Designing a minibinder against purine nucleoside phosphorylase

The target is purine nucleoside phosphorylase from Alphaproteobacteria. The site is an exposed beta strand with neighboring helices and loops, and the binder has 64 residues. All structures and binding effects here are computed, not measured, so they may be mistaken.

Target sequence: MFFFKETKKYTQIQYAFFSRKNGVSKGIYNSLNCGMSSKDKKGNVQKNRIIALKKIGLDNKKLIIPNQIHSNKVRIVNNDSKNKQINADGLITKSEKIVLGILTADCAPVFFFDYKKSIISAIHAGWRGAKNDIIYNTIKLMLECGSKLNNIVSCIGPCIGKESYLINNDFYNKFVIENSKNKRFFLIKNNKMKFDLKSYIVEKIKKSGVKKIYFSSFDTFKDKKNFFSYRRSLIYKEKDYGRCLSIISLNGK

Starting binder: MFSDLYAALEKIVKIDDDDYVEVYAVFDDDGDFVLTVIITDKNGKETVYTLDENGKLLKKKKKS

This is the structural model for those sequences.
Amino acid sequence: MFFFKETKKYTQIQYAFFSRKNGVSKGIYNSLNCGMSSKDKKGNVQKNRIIALKKIGLDNKKLIIPNQIHSNKVRIVNNDSKNKQINADGLITKSEKIVLGILTADCAPVFFFDYKKSIISAIHAGWRGAKNDIIYNTIKLMLECGSKLNNIVSCIGPCIGKESYLINNDFYNKFVIENSKNKRFFLIKNNKMKFDLKSYIVEKIKKSGVKKIYFSSFDTFKDKKNFFSYRRSLIYKEKDYGRCLSIISLNGK
Amino acid sequence: MFSDLYAALEKIVKIDDDDYVEVYAVFDDDGDFVLTVIITDKNGKETVYTLDENGKLLKKKKKS
């Protein structure tokens, strides 16, 4: 599992970004596949989620994972939230009894937490959600819940790296037509275009007014040992792919 | 905003596959920023780099 060492000082929260390692799944799902929508055995996915929760002492709390639809939608959840499917790409809670979960395979899992007001959020940020302002929507809703902007810290988990995210001219044009300054998030060489999703997300977080941002240089496409990757599964012509789990919770007592 | 931090850092120092890298960006009210980069090698030895918004090395500190 992965977390930023400097964030240990925020004793009000616990979080981890899990790799693909140390689960019970086999084959293309080897081994910590947490994606219930995958074609993996549901029993394996359930065991893997419990393994992840136990690893940081959160297996006594309710795990909530939305039905991620690559949207900009964010939902507030609490103890009374039913086990009904939530169609959203972000969740916010003030509850100490809930663990927020996000599933990824190349998209960015992003956490926001207010370490003084004890409000946490988790989002699934792909290019669509990021471009359609899921980050702004999340921060706005956190402020409406009582957060203070200067208290909010962001942690960006492992995602596809800029050297791996091949895109086409139509994709490039969508970003540049909207704002020519978006050219800076693209690498163009030898008639190939690549997108820097992580830097785009950092810019969106900065523009929302969040001043404290943690991130790493992990590349989920390149690092097949540690991460599932949708893009890599397409290269290998695999019939499905696993999803990595990222979780965040408040430390309540 | 900033250049590719990992590529810029690799021009200054060799990063092994077993290294653990953390980056912490802090923005001021003027929009300027400083990056704190912490590299932990396979033996648990930490080295801290401080970079400006252009990826220029400002400070290097070894921490055992």
């Amino acid at each position: 599992m992965f977390f930023f060492k400097e964030t240990k000082k925020y004793t009000q929260i616990q979080y981890a970004f899990f790799s693909r390692k140390n689960g019970v799944s086999k084959g293309i799902y080897n081994s910590l596949n947490c994606g219930m929508s995958s074609k993996d055995k549901k029993g394996n996915v359930q065991k893997n989620r419990i393994i992840a929760l136990k690893k940081i002492g959160l297996d006594n709390k309710k795990l909530i994972i939305p039905n991620q639809i690559h949207s900009n939608k964010v939902r507030i959840v609490n103890n009374d939230s039913k086990n009904k499917q939530i169609n959203a790409d972000g969740l916010i809670t003030k509850s100490e009894k809930i663990v927020l979960g996000i599933l990824t395979a190349d998209c960015a899992p992003v956490f926001f937490f207010d370490y003084k007001k004890s409000i946490i959020s988790a989002i699934h940020a792909g290019w669509r959600g990021a471009k359609n302002d899921i980050i702004y929507n999340t921060i706005k809703l956190m402020l409406e819940c009582g957060s203070k902007l200067n208290n909010i810290v962001s942690c960006i988990g492992p995602c596809i790296g800029k050297e791996s995210y091949l895109i086409n001219n139509d994709f490039y044009n969508k970003f540049v037509i909207e704002n020519s300054k978006n050219k800076r998030f693209f690498l163009i060489k030898n008639n190939k275009m690549k997108f820097d999703l992580k830097s785009y997300i950092v810019e969106k977080i900065k523009k929302s007014g969040v001043k404290k941002i943690y991130f790493s240089s992990f590349d989920t496409f390149k690092d097949k040992k540690n991460f599932f990757s949708y893009r890599r599964s397409l290269i290998y012509k695999e019939k499905d792919y696993g999803r990595c789990l990222s979780i965040i919770s408040l430390n309540g007592k | 905003m900033f250049s590719d931090l990992y590529a810029a850092l690799e021009k200054i120092v060799k990063i092994d596959d077993d290294d653990y890298v953390e980056v912490y960006a802090v923005f001021d009210d003027d929009g300027d920023f400083v990056l704190t980069v912490i590299i932990t090698d396979k033996n648990g030895k930490e080295t801290v780099y401080t970079l400006d918004e252009n990826g220029k090395l400002l400070k290097k500190k070894k921490k055992s």

Round 1 swaps binder Phe2 to His in the first helix and Glu46 to Trp in the third strand, and predicted binding is essentially unchanged. Phe2 rests against target Val202 and Phe215; histidine keeps Val202 and trades Phe215 for a hydrogen bond to the target's Ser199 backbone. Trp46 gives up a salt bridge to target Lys5. Neither swap is kept.

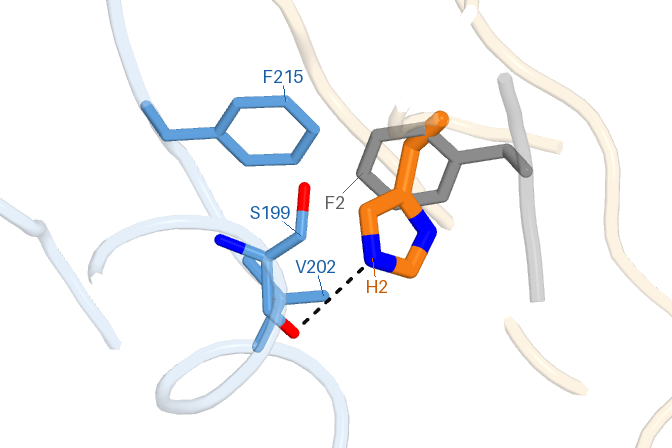
Binder Phe2 (gray) to His (orange), with target Ser199, Val202 and Phe215 in blue. These views use one predicted model apiece and draw its polar contacts as dashes; the text follows the consensus of the predictions, so the two can differ.

Round 2 combines Phe2 to Val, Tyr6 to Leu in the same helix, and Val26 to Gln in the first strand. It ranks worse. Valine offers less surface to target Val202 and Phe215, and leucine cannot reproduce Tyr6's hydrogen bond to target Ser217. However, the binder cannot be placed reliably, so the cause is uncertain.

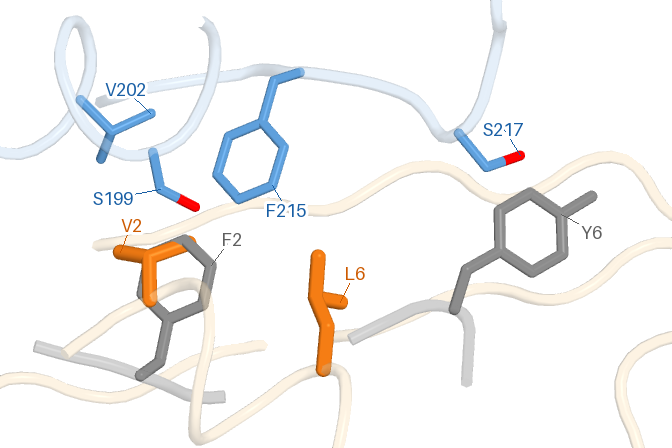
Binder Phe2 to Val and Tyr6 to Leu, near target Val202, Phe215 and Ser217.

In round 3, Tyr6 to Leu with the loop swap Tyr20 to Pro reduces predicted binding. Tyr20 lies against target Phe2 and Lys5 and hydrogen-bonds to the target's Phe3 backbone. Proline lacks that reach and hydroxyl, but the modelled complex is too uncertain to blame either swap.

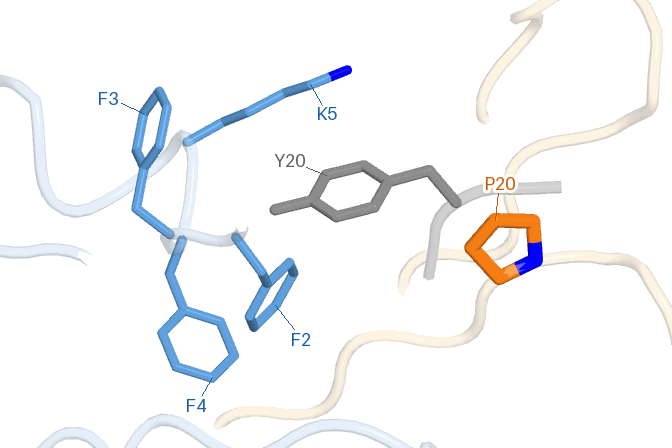
Binder Tyr20 to Pro, beside target Phe2, Phe3, Phe4 and Lys5.

Round 4, Phe27 to Trp plus Glu46 to Leu, is expected to hurt. Phe27, just past the first strand, nestles against target Lys206, Lys211 and Ile213. Tryptophan adds bulk there while leucine removes the charge facing target Lys5, though no dependable arrangement emerges to show what matters.

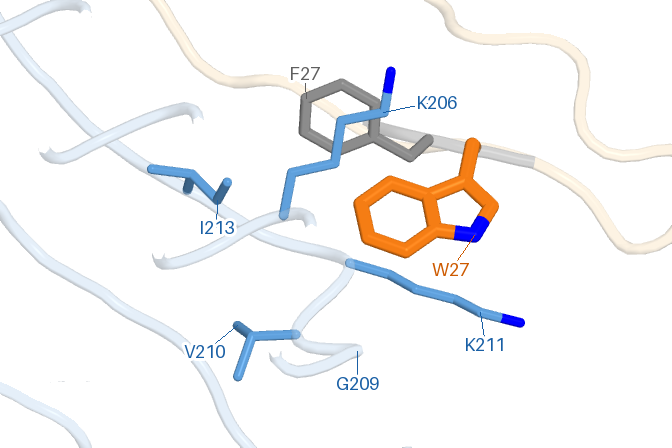
Binder Phe27 to Trp, among target Lys206, Lys211 and Ile213.

Round 5 changes Val23 to Asp and Tyr24 to Leu in the first strand, and is predicted to destabilize the complex. Val23 pairs backbones with target Phe215 and packs against it, while Tyr24 covers target Lys212 and Tyr214. The new contacts are unresolved, but a charge beside phenylalanine is plausibly costly.

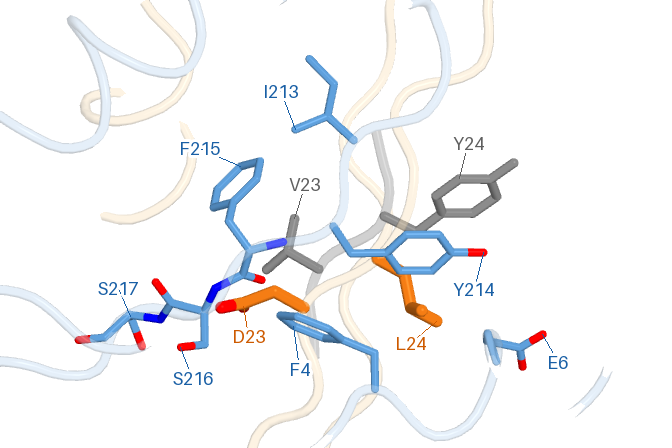
Binder Val23 to Asp and Tyr24 to Leu, overlaid on the earlier design's placement by target Tyr214 and Phe215.

Glu22 to Leu and Val23 to Ser, on that same strand, rank worse in round 6. Glu22 touches target Phe4 and hydrogen-bonds to the target's Lys5 backbone. Leucine's side chain cannot make that bond, and serine offers target Phe215 little nonpolar surface. Either could matter, since this variant has no clear placement.

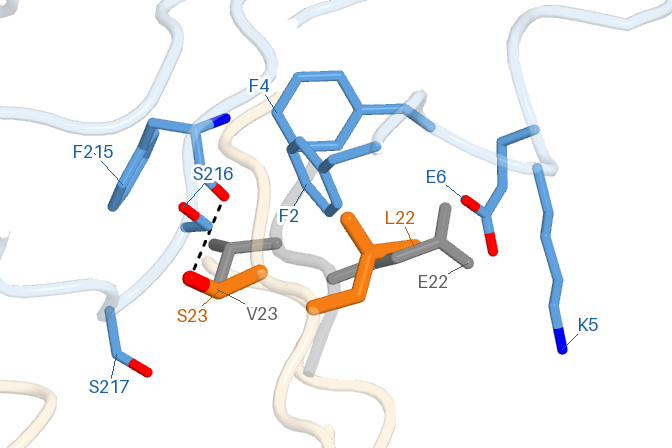
Binder Glu22 to Leu and Val23 to Ser, with target Phe4, Lys5 and Phe215.

Round 7 tries Val21 to Ser, just before the strand, with Val23 to Met and Glu46 to Lys. Predicted binding stays about level. Met23 preserves the pairing and packing with target Phe215 and also reaches Ser216 and Ser217, suggesting room for a longer nonpolar side chain. Ser21 and Lys46 make no lasting contact. The starting binder remains the best design so far.

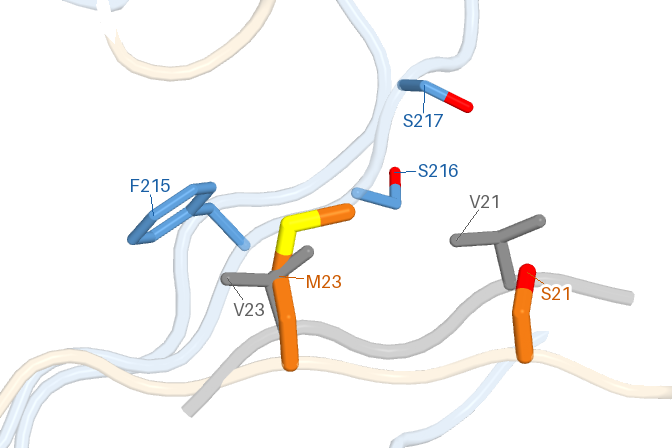
Binder Val23 to Met and Val21 to Ser, along target Phe215, Ser216 and Ser217.

Round 8 swaps Phe2 to Tyr and, in the first strand, Ala25 to Ile, and predicted binding improves. Tyrosine retains target Val202 and Phe215 while adding Lys198 and Ser199. Ile25 keeps alanine's backbone bond to target Ile213 and now reaches Phe215 too. Fuller coverage of this patch may explain the gain, and both swaps carry forward.

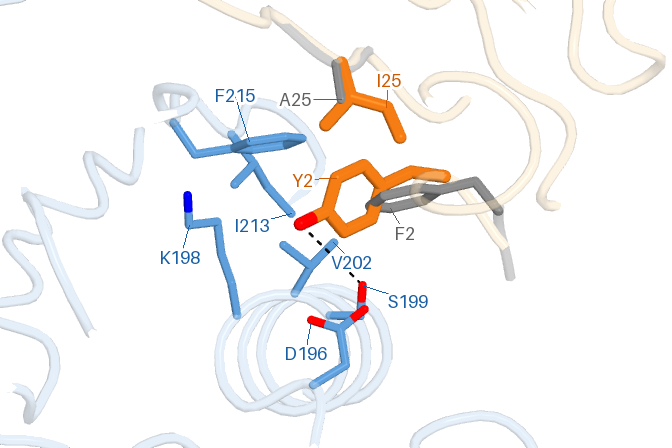
Binder Phe2 to Tyr and Ala25 to Ile, with target Lys198, Ser199, Val202, Ile213 and Phe215.

With Tyr6 to Leu and Val26 to Glu, round 9 ranks better, and both are kept. Position 6 only grazes target Ser217 before and after. Glu26 leans on target Lys212 as valine does, and binder Tyr24 regains a contact with that lysine lost in round 8. Opposite charges may help, although no salt bridge appears. Leu6 is evidently acceptable in this background.

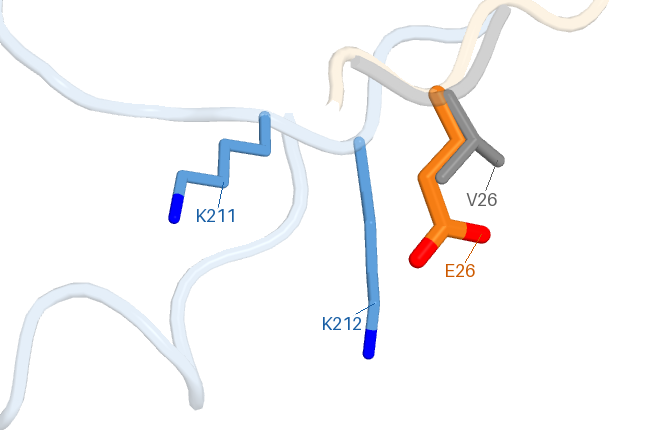
Binder Val26 to Glu, beside target Lys211 and Lys212.

Round 10, Val21 to Arg with Phe27 to Trp, reduces predicted binding. Val21 by now pairs backbones with target Ser217, and arginine loses that bond. Trp27 keeps phenylalanine's contacts and adds target Val202. The lost pairing is a likely cause, but tryptophan's bulk could contribute.

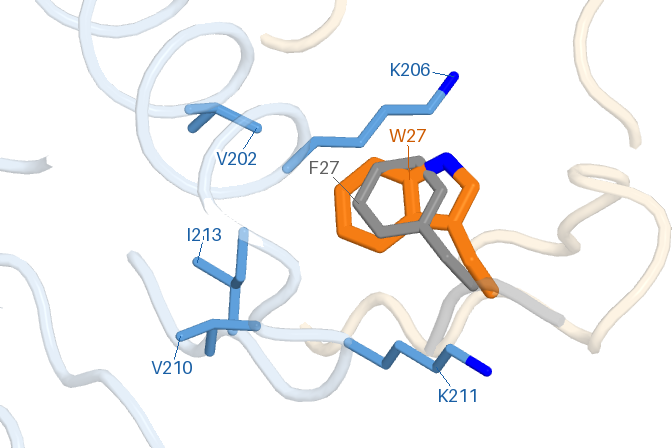
Binder Phe27 to Trp, with target Val202, Lys206, Lys211 and Ile213.

Round 11 changes Tyr2 to Gln and Val21 to Ile, and ranks far worse. In the best design so far, Tyr2 contacts target Ser199, Val202 and Glu203, hydrogen-bonding to the serine and glutamate. Glutamine retains only Val202, and binder Met1, Ser3 and Asp4 lose contacts too. Ile21 preserves the pairing with target Ser217, so the missing ring probably loosens the helix's hold.

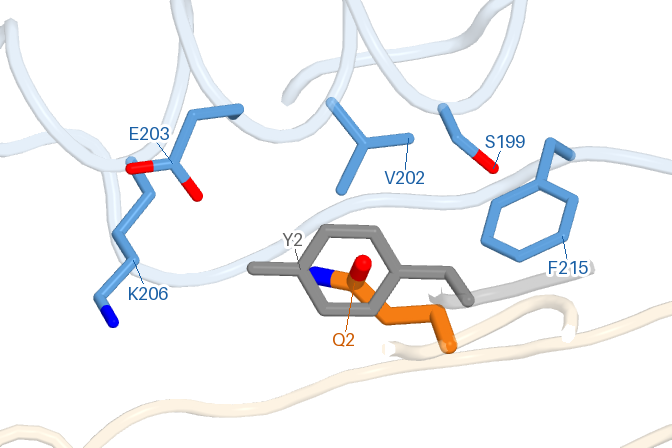
Binder Tyr2 to Gln, facing target Ser199, Val202 and Glu203.

Predicted binding also drops sharply in round 12, with Tyr2 to Thr, Tyr24 to Trp and Glu26 to Asp. These remove the ring on target Val202 and alter both side chains on target Lys212. No trustworthy complex results, so a need for that ring remains an inference.

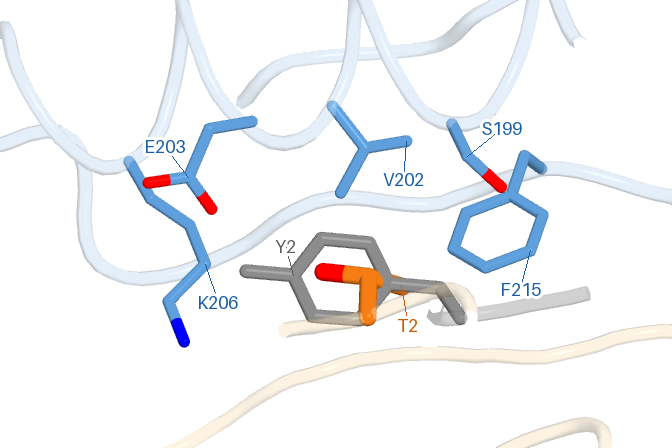
Binder Tyr2 to Thr, facing target Ser199, Val202 and Glu203.

Round 13 pairs Tyr20 to Pro with Val21 to Met and is predicted to stabilize the complex, so both stay. Pro20 loses the bond to target Phe3 but still touches target Phe218. Met21 keeps the pairing with target Ser217 and bonds further to it through its backbone, while binder Glu22 gains contact with target Phe2. The loop may simply sit better; compared with round 3, proline has different partners and a different background.

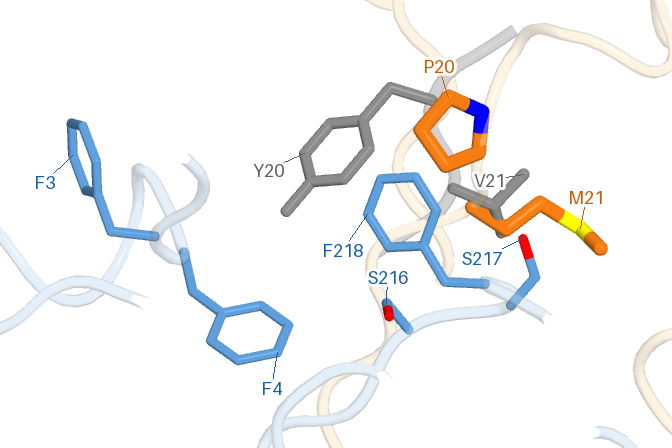
Binder Val21 to Met and Tyr20 to Pro, near target Phe3, Ser217 and Phe218.

Round 14 swaps Met1 to Ser, Ser3 to Asp in the first helix, and Val37 to Ala in the second strand. Together they are expected to hurt. Ser1 loses methionine's packing on target Arg184, Phe185 and Glu203. Asp3 replaces a hydrogen bond to target Asp196 with likely charge repulsion, and binder Tyr2 loses its hydrogen bonds. Position 37 has no stable target contact either way.

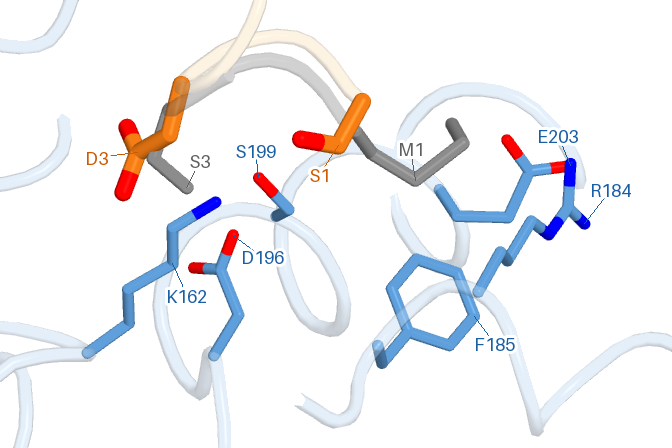
Binder Met1 to Ser and Ser3 to Asp, with target Arg184, Phe185 and Asp196.

In round 15, Ser3 to Thr, Ala7 to Asp in the first helix, and Glu53 to Gln in a loop improve predicted binding. Thr3 keeps serine's bonds to target Asp196 and Ser199, adds one to Lys162, and packs against Lys198. Unlike alanine, Asp7 reaches target Lys162, forming a salt bridge. These gains presumably outweigh binder Asp7 and Asp4 lying near target Glu163 and Asp196, respectively. Position 53 stays out of the interface, and all three swaps are kept.

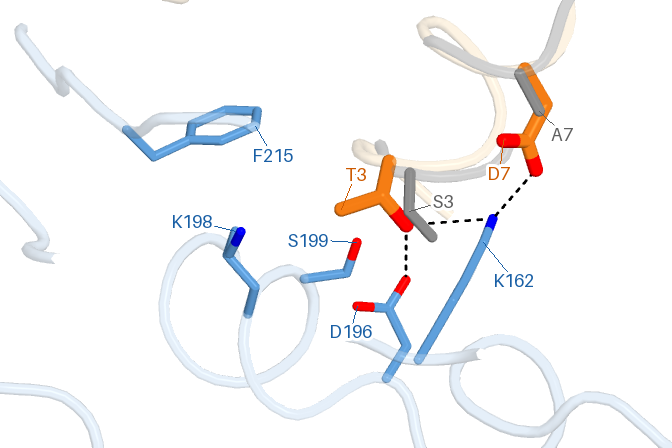
Binder Ser3 to Thr and Ala7 to Asp, with target Lys162, Asp196, Lys198 and Ser199.

The round 15 design is the best overall, ranking far better than the start, with a confidently predicted interface. It carries the swaps from rounds 8, 9, 13 and 15.

Final binder: MYTDLLDALEKIVKIDDDDPMEVYIEFDDDGDFVLTVIITDKNGKETVYTLDQNGKLLKKKKKS

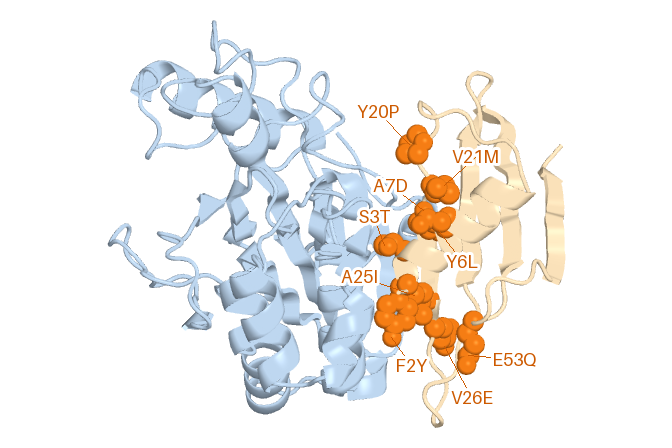
The final complex, with the target pale blue, the binder pale orange and side chains changed from the start as orange spheres.

Since every round bundles swaps, preferences at single positions are inferred. The predictions favor a binder whose backbone at positions 21, 23, 25 and 27 pairs with target Ser217, Phe215, Ile213 and Lys211, carrying nonpolar side chains such as Met, Val, Ile and Phe. Between them, binder Glu22 bonds to the target's Lys5 backbone, while Tyr24 and Glu26 cover target Lys212.

At the binder's N-terminus, they favor Met1 against target Phe185, an aromatic ring at position 2 over target Val202, a small hydroxyl side chain at position 3 for target Asp196, and acids at positions 4 and 7 for target Lys162. They disfavor designs with a ringless residue at 2, Ser1 with Asp3, Arg21, Asp or Ser at 23, or Trp27.